# Mutating a nanobody against a HigA family antitoxin, step by step

The starting design was a nanobody (VHH) of 119 residues, modelled against a largely helical patch on a bacterial addiction module antidote protein of the HigA family. All structures and binding outcomes described here were computed, not measured.

Target sequence: MSNQLLYNPHAGEILKEEFLRPLDMSQNALAKAIDVPPNRIHAIIRGIRRVTANTDLRLCKFFSLSNGYFLRLQIDHEIMETNKQIKTELQHIKVYNRSMHIAVA

Starting nanobody: QVQLVESGGGLVQAGGTLKLSCAASGSISSIIGMAWYRQAPGKQRELVASILSNGFELYADSVKGRFTISKDNAENTLYLRMNSLKPEDTAVYYCKAYRRDGSRFYDYWGQGTQVTVSS

Predicted structure:
């Protein structure tokens, strides 16, 4: 069995599995409902295209979600993936002395 | 590991009202959506209504304005209130739950409850 990292779904996977699947809604039906090209939805769900603010606003309007819902999922995914990639580099970065900044404020 | 038990079906006159219930038990904290489906004799099972954990509701065109889906989170019970019933609504009604456990997705079905609408 290969080494499996912690589960880290991208925004497209969440869109597919937590929205479309329970609603029995096709990707094409979603694209039509929010007035975007179907290929945009297909690419987002496959994880090869980022969610933009334009697409997030359209999805959030349709699903009655707070604006930024899918953008925040995308941010969380990217941070977790990048943290794995640069963990060693981060270990060499020293924490800034927080008490000196509080005193200057 | 989710068990679904439907109730509330029966015989009703056209124009009447029924309320279906679906009690969910087991690994219910990871349920992300629930739905009602129906199947009439000789027909494919079709979606009637869905509700997501955030409260988003979706209805089939044939039932919009007549049926209302709701969920009582305290009792873990899904409801379908059916008003203005028509003979065409006669079917076995099934509860479905969608559960997510990490990267794994599970569908669970209830046993069904018969709804018969006479003219």
């Amino acid at each position: 069995m290969s080494n499996q990292l912690l589960y880290n779904p991208h925004a497209g996977e969440i869109l597919k599995e937590e929205f479309l699947r329970p609603l029995d809604m096709s990707q094409n039906a979603l694209a039509k409902a929010i007035d975007v090209p179907p290929n945009r939805i297909h690419a987002i769900i496959r994880g090869i295209r980022r969610v933009t603010a334009n697409t997030d606003l359209r999805l959030c309007k349709f699903f009655s979600l707070s604006n930024g819902y899918f953008l925040r999922l995308q941010i969380d995914h990217e941070i977790m993936e990048t943290n794995k990639q640069i963990k060693t580099e981060l270990q060499h970065i020293k924490v800034y002395n927080r008490s000196m900044h509080i005193a200057v404020a | 590991q989710v068990q679904l038990v439907e109730s509330g079906g029966g015989l009703v006159q056209a124009g009447g009202t029924l309320k279906l219930s679906c009690a969910a038990s087991g690994s219910i904290s990871s349920i992300i959506g629930m739905a009602w489906y129906r199947q009439a004799p000789g027909k494919q099972r079709e979606l009637v209504a869905s509700i997501l954990s955030n409260g988003f509701e979706l209805y089939a065109d044939s039932v919009k304005g007549r049926f209302t889906i709701s969920k009582d989170n305290a009792e873990n019970t899904l409801y379908l209130r059916m008003n203005s019933l028509k003979p065409e609504d006669t079917a076995v009604y099934y509860c479905k739950a969608y559960r997510r456990d990490g990267s794994r997705f599970y569908d669970y079905w209830g046993q069904g409850t018969q709804v018969t609408v006479s003219s």

Residues are numbered sequentially along each chain, not by an antibody scheme. The nanobody's CDR2 region covered a hydrophobic surface. Its S50 lay against target L23, L52 against target F19, P22 and L23, F56 against target L23, F62 and F63, and L58 against target L23 and M25. From CDR1, I32 touched target E18 and P22.

CDR3 faced a more charged stretch. Its Y98 rested on target R21 and P22 and hydrogen-bonded to the backbone of that proline, while R100 formed a salt bridge with target E18. Further along the loop, S103 met target Y7 and F105 met target E17.

Each step mutated the running best, which at first was this starting design.

## 1. S50A and L58M

Predicted affinity rose when S50A and L58M were made together in CDR2. The partners stayed the same: A50 lay against target L23, and M58 against target L23 and M25. Alanine removed a hydroxyl from beside a hydrophobic residue, and flexible methionine may have settled more easily than leucine, but neither effect was isolated. Both mutations entered the running best.

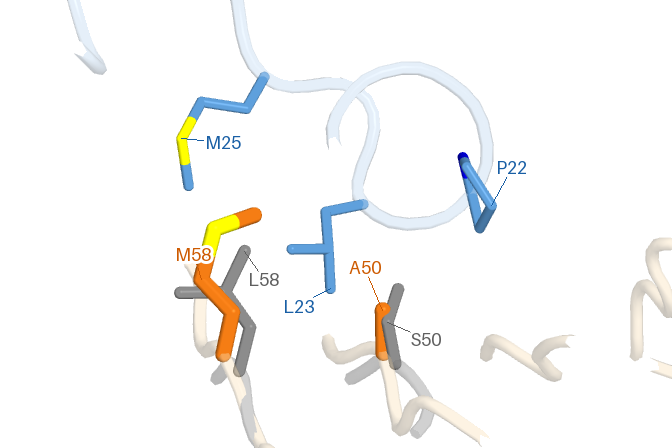
S50A and L58M are shown with old side chains in gray, new ones in orange, and target P22, L23 and M25 in blue. Only one of the repeated predictions is pictured each time, with dashes for its possible hydrogen bonds; the text follows the consensus of the predictions, so the two can differ.

## 2. F56V and Y98E

With F56V and Y98E, predicted affinity fell sharply, and the pair was dropped. The variant could not be placed reliably on the target, so its contacts were unknown. Valine may have been too short to replace the ring against target L23, F62 and F63, while glutamate put a charge where tyrosine had covered target R21 and P22. Either could have caused the loss.

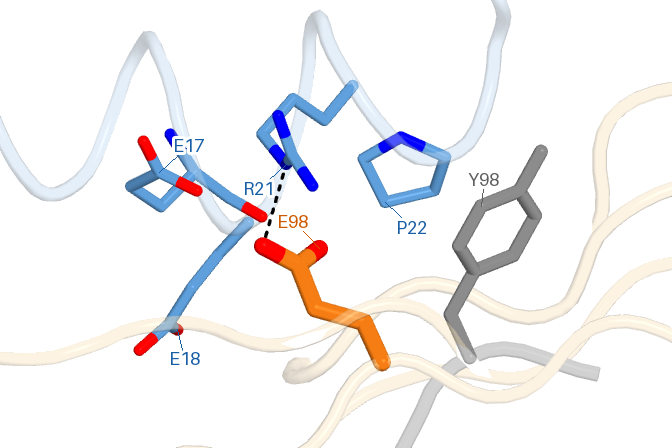
Y98E is shown with target E17, E18, R21 and P22.

## 3. Y98E and F105D

Pairing Y98E with F105D made the nanobody far less likely to bind, by the model. Both new acids formed salt bridges with target R21, and nanobody R100 gained one with target E17. However, both also sat near the negative charge of that same E17, and two aromatic rings were gone. Repulsion and lost ring surface probably outweighed the new salt bridges, a reminder to check every neighbor of an added charge. Neither mutation was kept.

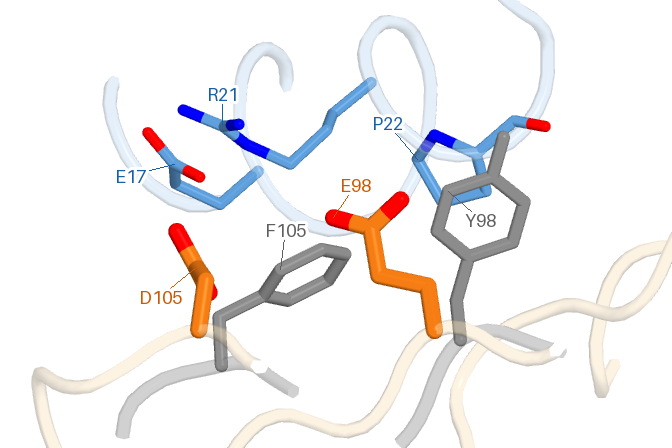
Y98E and F105D appear beside target E17, R21 and P22.

## 4. Y98R

Y98R alone left predicted affinity about the same. Like tyrosine, arginine lay on target R21 and P22, and it added a salt bridge and a backbone hydrogen bond with target E17. Elsewhere, framework Y37 came against target D24, and nanobody F105 against target E18. The new positive charge was close to target R21, however, which may have cancelled these gains. The running best retained Y98.

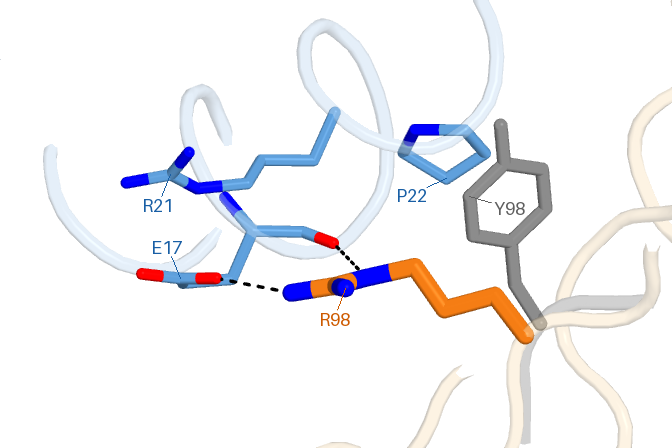
Y98R is drawn with target E17, R21 and P22.

## 5. L52F

Computed binding went down steeply with L52F, which was discarded. The CDR2 leucine had nestled among target F19, P22 and L23, whereas the variant had no dependable binding geometry. Since both side chains are hydrophobic, the likely problem was shape: a larger, rigid ring may not have fitted the space.

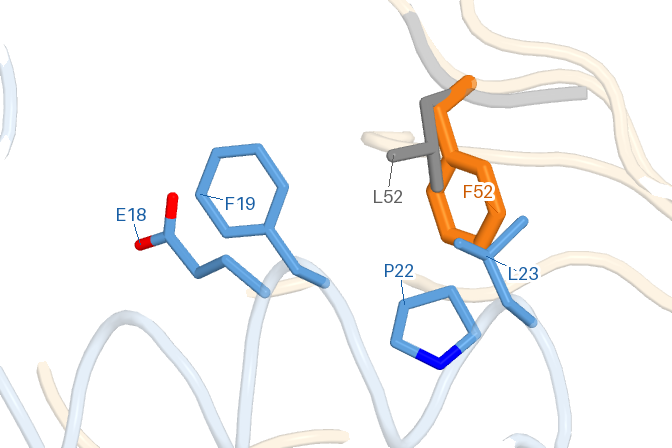
L52F is overlaid on the earlier design's pose, near target E18, F19, P22 and L23.

## 6. S103G

S103G made little difference to predicted affinity. Serine had rested against target Y7, and glycine, lacking a side chain, only grazed it. This suggested that the contact from this part of CDR3 contributed little. The running best kept S103.

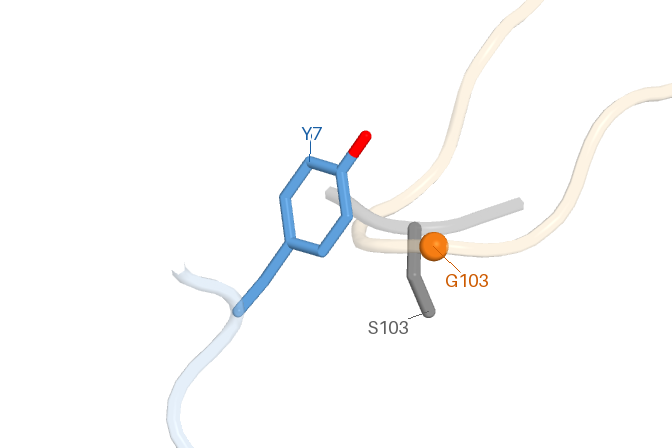
S103G is shown next to target Y7.

## 7. M58N

Predicted affinity increased with M58N. Asparagine preserved methionine's contacts with target L23 and M25 and added a hydrogen bond to the backbone of target L23, the likeliest source of the gain. Even a hydrophobic residue has polar backbone atoms, which a short amide side chain can use. N58 was carried forward.

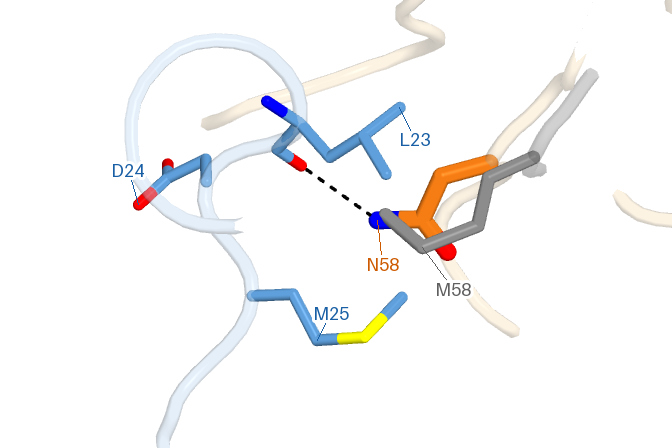
M58N appears with target L23, D24 and M25.

## 8. L52F and R100G

The combination of L52F and R100G gave much lower predicted affinity and was rejected. No trustworthy placement emerged. Glycine could not supply the salt bridge that R100 had made with target E18, but L52F had already caused a large loss by itself. The step therefore said little about the value of that bridge.

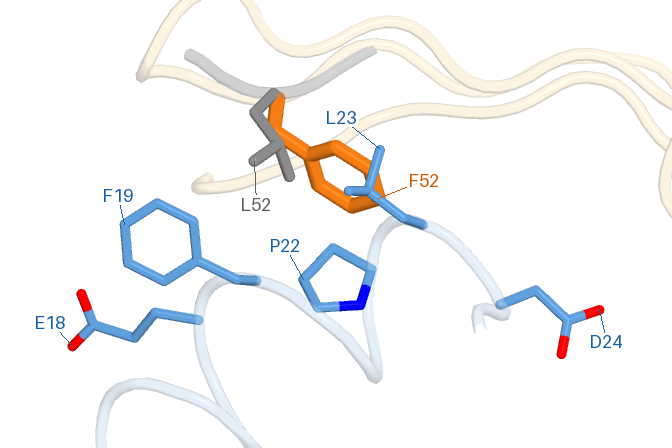
L52F is superimposed on the earlier design's pose, with target E18, F19, P22, L23 and D24.

## 9. Y98R and F105Y

Computed binding went up when Y98R was joined by F105Y. R98 again formed a salt bridge and a backbone hydrogen bond with target E17, while lying on target P22 and the like-charged R21. Nanobody F105 had by now only brushed target E17 and R21, whereas Y105 sat against target E17 and E18 and hydrogen-bonded to the latter. Nanobody I32 lost its contact with target P22.

Because Y98R had been neutral in step 4, the tyrosine plausibly helped, alone or together with arginine. That earlier test lacked N58, though, so the credit could not be cleanly assigned. Both mutations joined the running best.

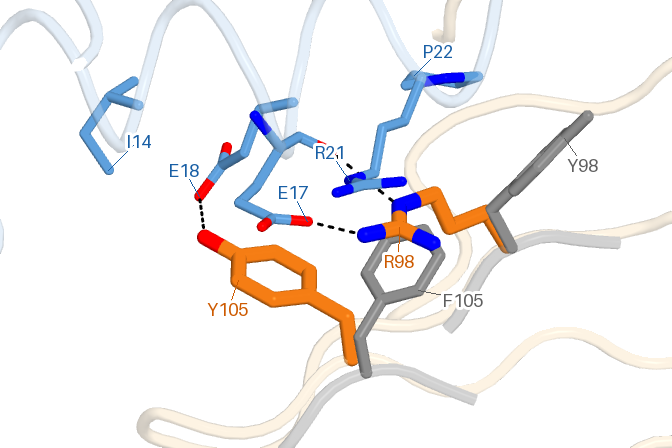
Y98R and F105Y are drawn with target I14, E17, E18, R21 and P22.

## 10. L52F and Y105S

Predicted affinity decreased greatly with L52F and Y105S, and the running best stood. The model found no convincing arrangement for the complex. Serine removed the ring that had lain on target E17 and E18, but the suspected crowding by nanobody F52 could have explained the result on its own.

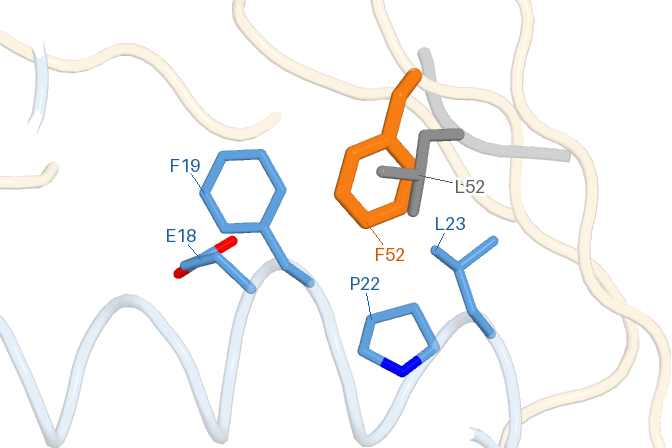
L52F is shown among target E18, F19, P22 and L23.

## 11. Y105W

After Y105W, computed binding was essentially unchanged. Tryptophan kept the contacts with target E17 and E18, including the hydrogen bond to E18, and also reached target Y7 and E13. Both side chains offer an aromatic surface and a hydrogen-bond donor, which may be why they were interchangeable. The wider reach brought no clear benefit, and Y105 stayed.

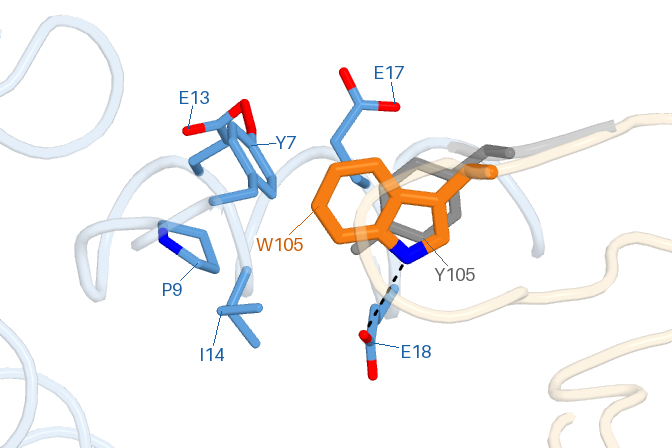
Y105W appears with target Y7, P9, E13, I14, E17 and E18.

## 12. N54R and F56L

N54R with F56L lowered predicted affinity. Nanobody N54 had hydrogen-bonded to the backbone of target F63; arginine instead leaned on target F19 and hydrogen-bonded to target Y69. At nanobody position 56, leucine still touched target F63 and gained target F19, but lost target L23 and F62. Reduced hydrophobic coverage, the missing backbone bond, or both may have been responsible. The pair was set aside.

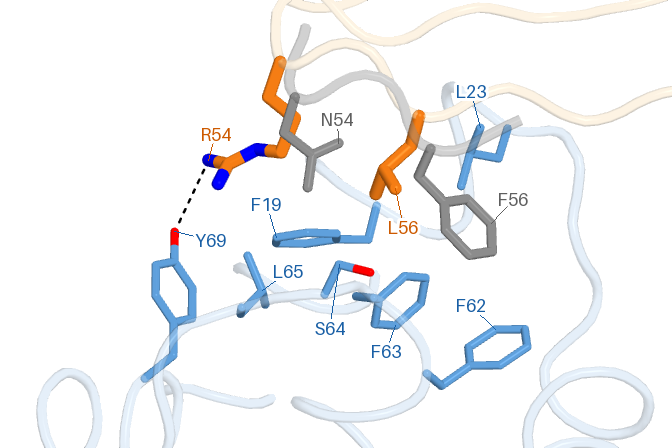
N54R and F56L are shown with target residues including F19, L23, F62, F63 and Y69.

## 13. L52I and R100L

With L52I and R100L, the nanobody was about as likely to bind as before, by the model. Isoleucine, the same size as leucine, maintained the contacts with target F19, P22 and L23. Nanobody L100 gave up the salt bridge with target E18 and scarcely reached that residue. Unless the mutations offset each other, the bridge was dispensable. Neither was adopted.

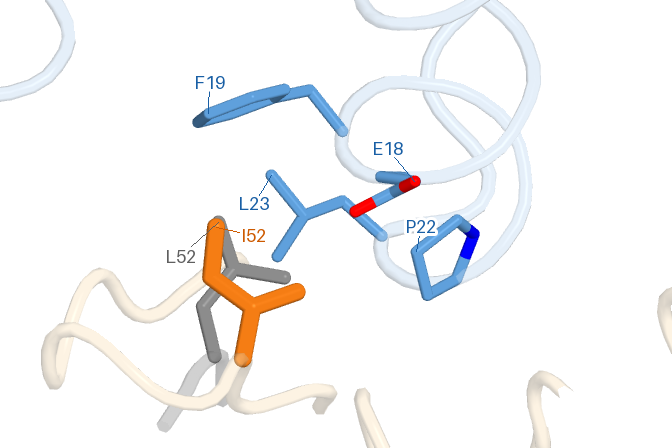
L52I is drawn beside target E18, F19, P22 and L23.

## 14. L52V and R98N

Predicted affinity held roughly steady with L52V and R98N. Valine kept target P22 and L23 but no longer reached target F19. Asparagine touched only target P22, losing both the bonds to target E17 and the repulsion from target R21.

Other nanobody residues may have compensated: I32 regained target P22, F56 reached target M25, and Y105 hydrogen-bonded to target Y7. The running best was left as it was.

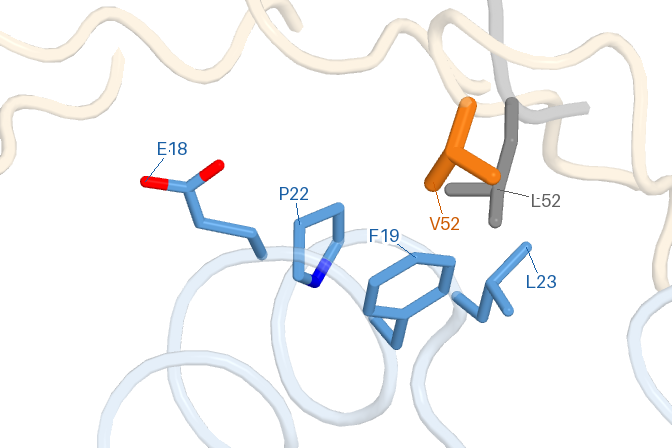
L52V appears next to target E18, F19, P22 and L23.

## 15. F56W

F56W produced a large fall in predicted affinity and was not kept. Tryptophan touched target L23, F62 and F63 just as phenylalanine had, so the contacts did not explain the loss. Its bulkier ring may have fitted this surface less comfortably.

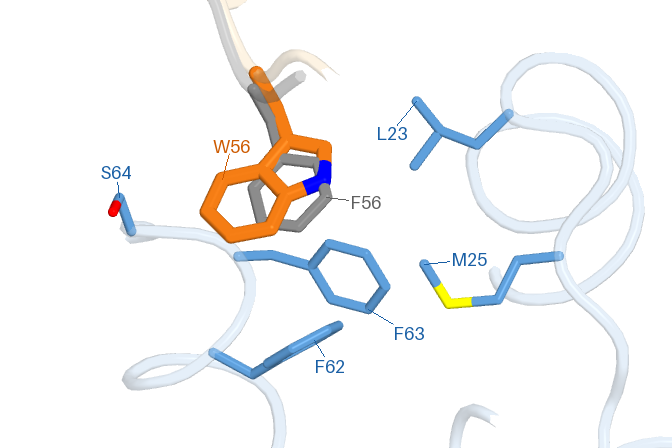
F56W is shown with target L23, M25, F62, F63 and S64.

## 16. N58L and Y105F

Computed binding went far down with N58L and Y105F, and both were discarded. The variant's position on the target was uncertain. Each mutation removed a hydrogen-bonding group: the N58 amide had bonded to the backbone of target L23, and Y105 to target E18. Losing these bonds probably contributed, but did not fully explain the size of the drop, since the starting nanobody had also carried L58 and F105.

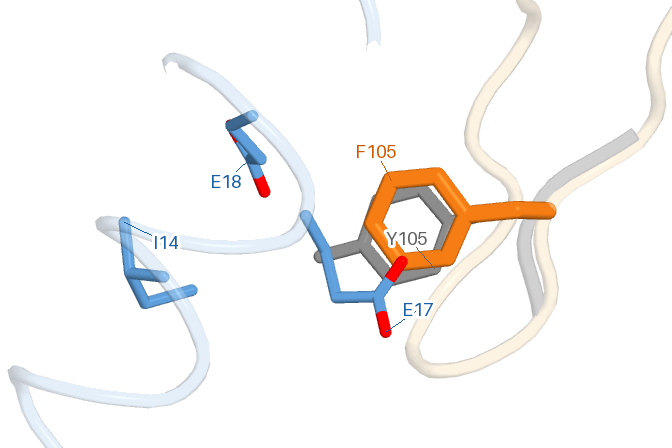
Y105F is laid onto the earlier design's pose, beside target I14, E17 and E18.

## The resulting design

The best design overall came from step 9 and carried S50A, L58N, Y98R and F105Y relative to the start. Its predicted affinity was far higher than the starting design's, and its interface was modelled with confidence. Alongside the CDR contacts, framework Y37 and L47 lay against target D24, with Y37 also hydrogen-bonding to it.

Final nanobody: QVQLVESGGGLVQAGGTLKLSCAASGSISSIIGMAWYRQAPGKQRELVAAILSNGFENYADSVKGRFTISKDNAENTLYLRMNSLKPEDTAVYYCKARRRDGSRYYDYWGQGTQVTVSS

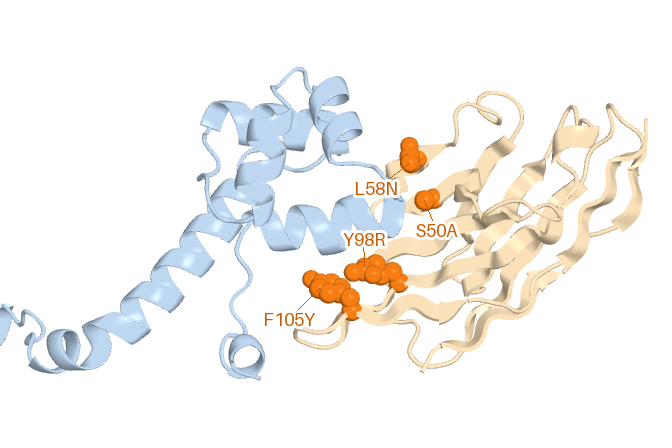
The whole final complex is shown with the target in pale blue, the nanobody in pale orange, and side chains that differ from the start as orange spheres.

## What this target wants from a binder

Over target F19, P22, L23, F62 and F63, the predictions favored hydrophobic side chains of closely matched size. Nanobody position 52 suited leucine, with isoleucine and valine tolerated in paired mutations, and position 56 did best with phenylalanine. Beside them, the favored residues were alanine at 50, although it was never tested alone, and asparagine at 58, which bonded to the backbone of target L23. Nanobody N54 made a similar bond to target F63.

Near target E17, E18 and R21, the predictions favored an aromatic hydrogen-bond donor at nanobody position 105, either tyrosine or tryptophan. Arginine at 98 fitted but appeared replaceable, as did nanobody R100 and S103.

The clearest changes to avoid were larger rings in CDR2, namely phenylalanine at 52 and tryptophan at 56. Paired mutations also argued against shrinking position 56, placing acids at 98 and 105 near target E17, and stripping the polar groups from 58 and 105 together.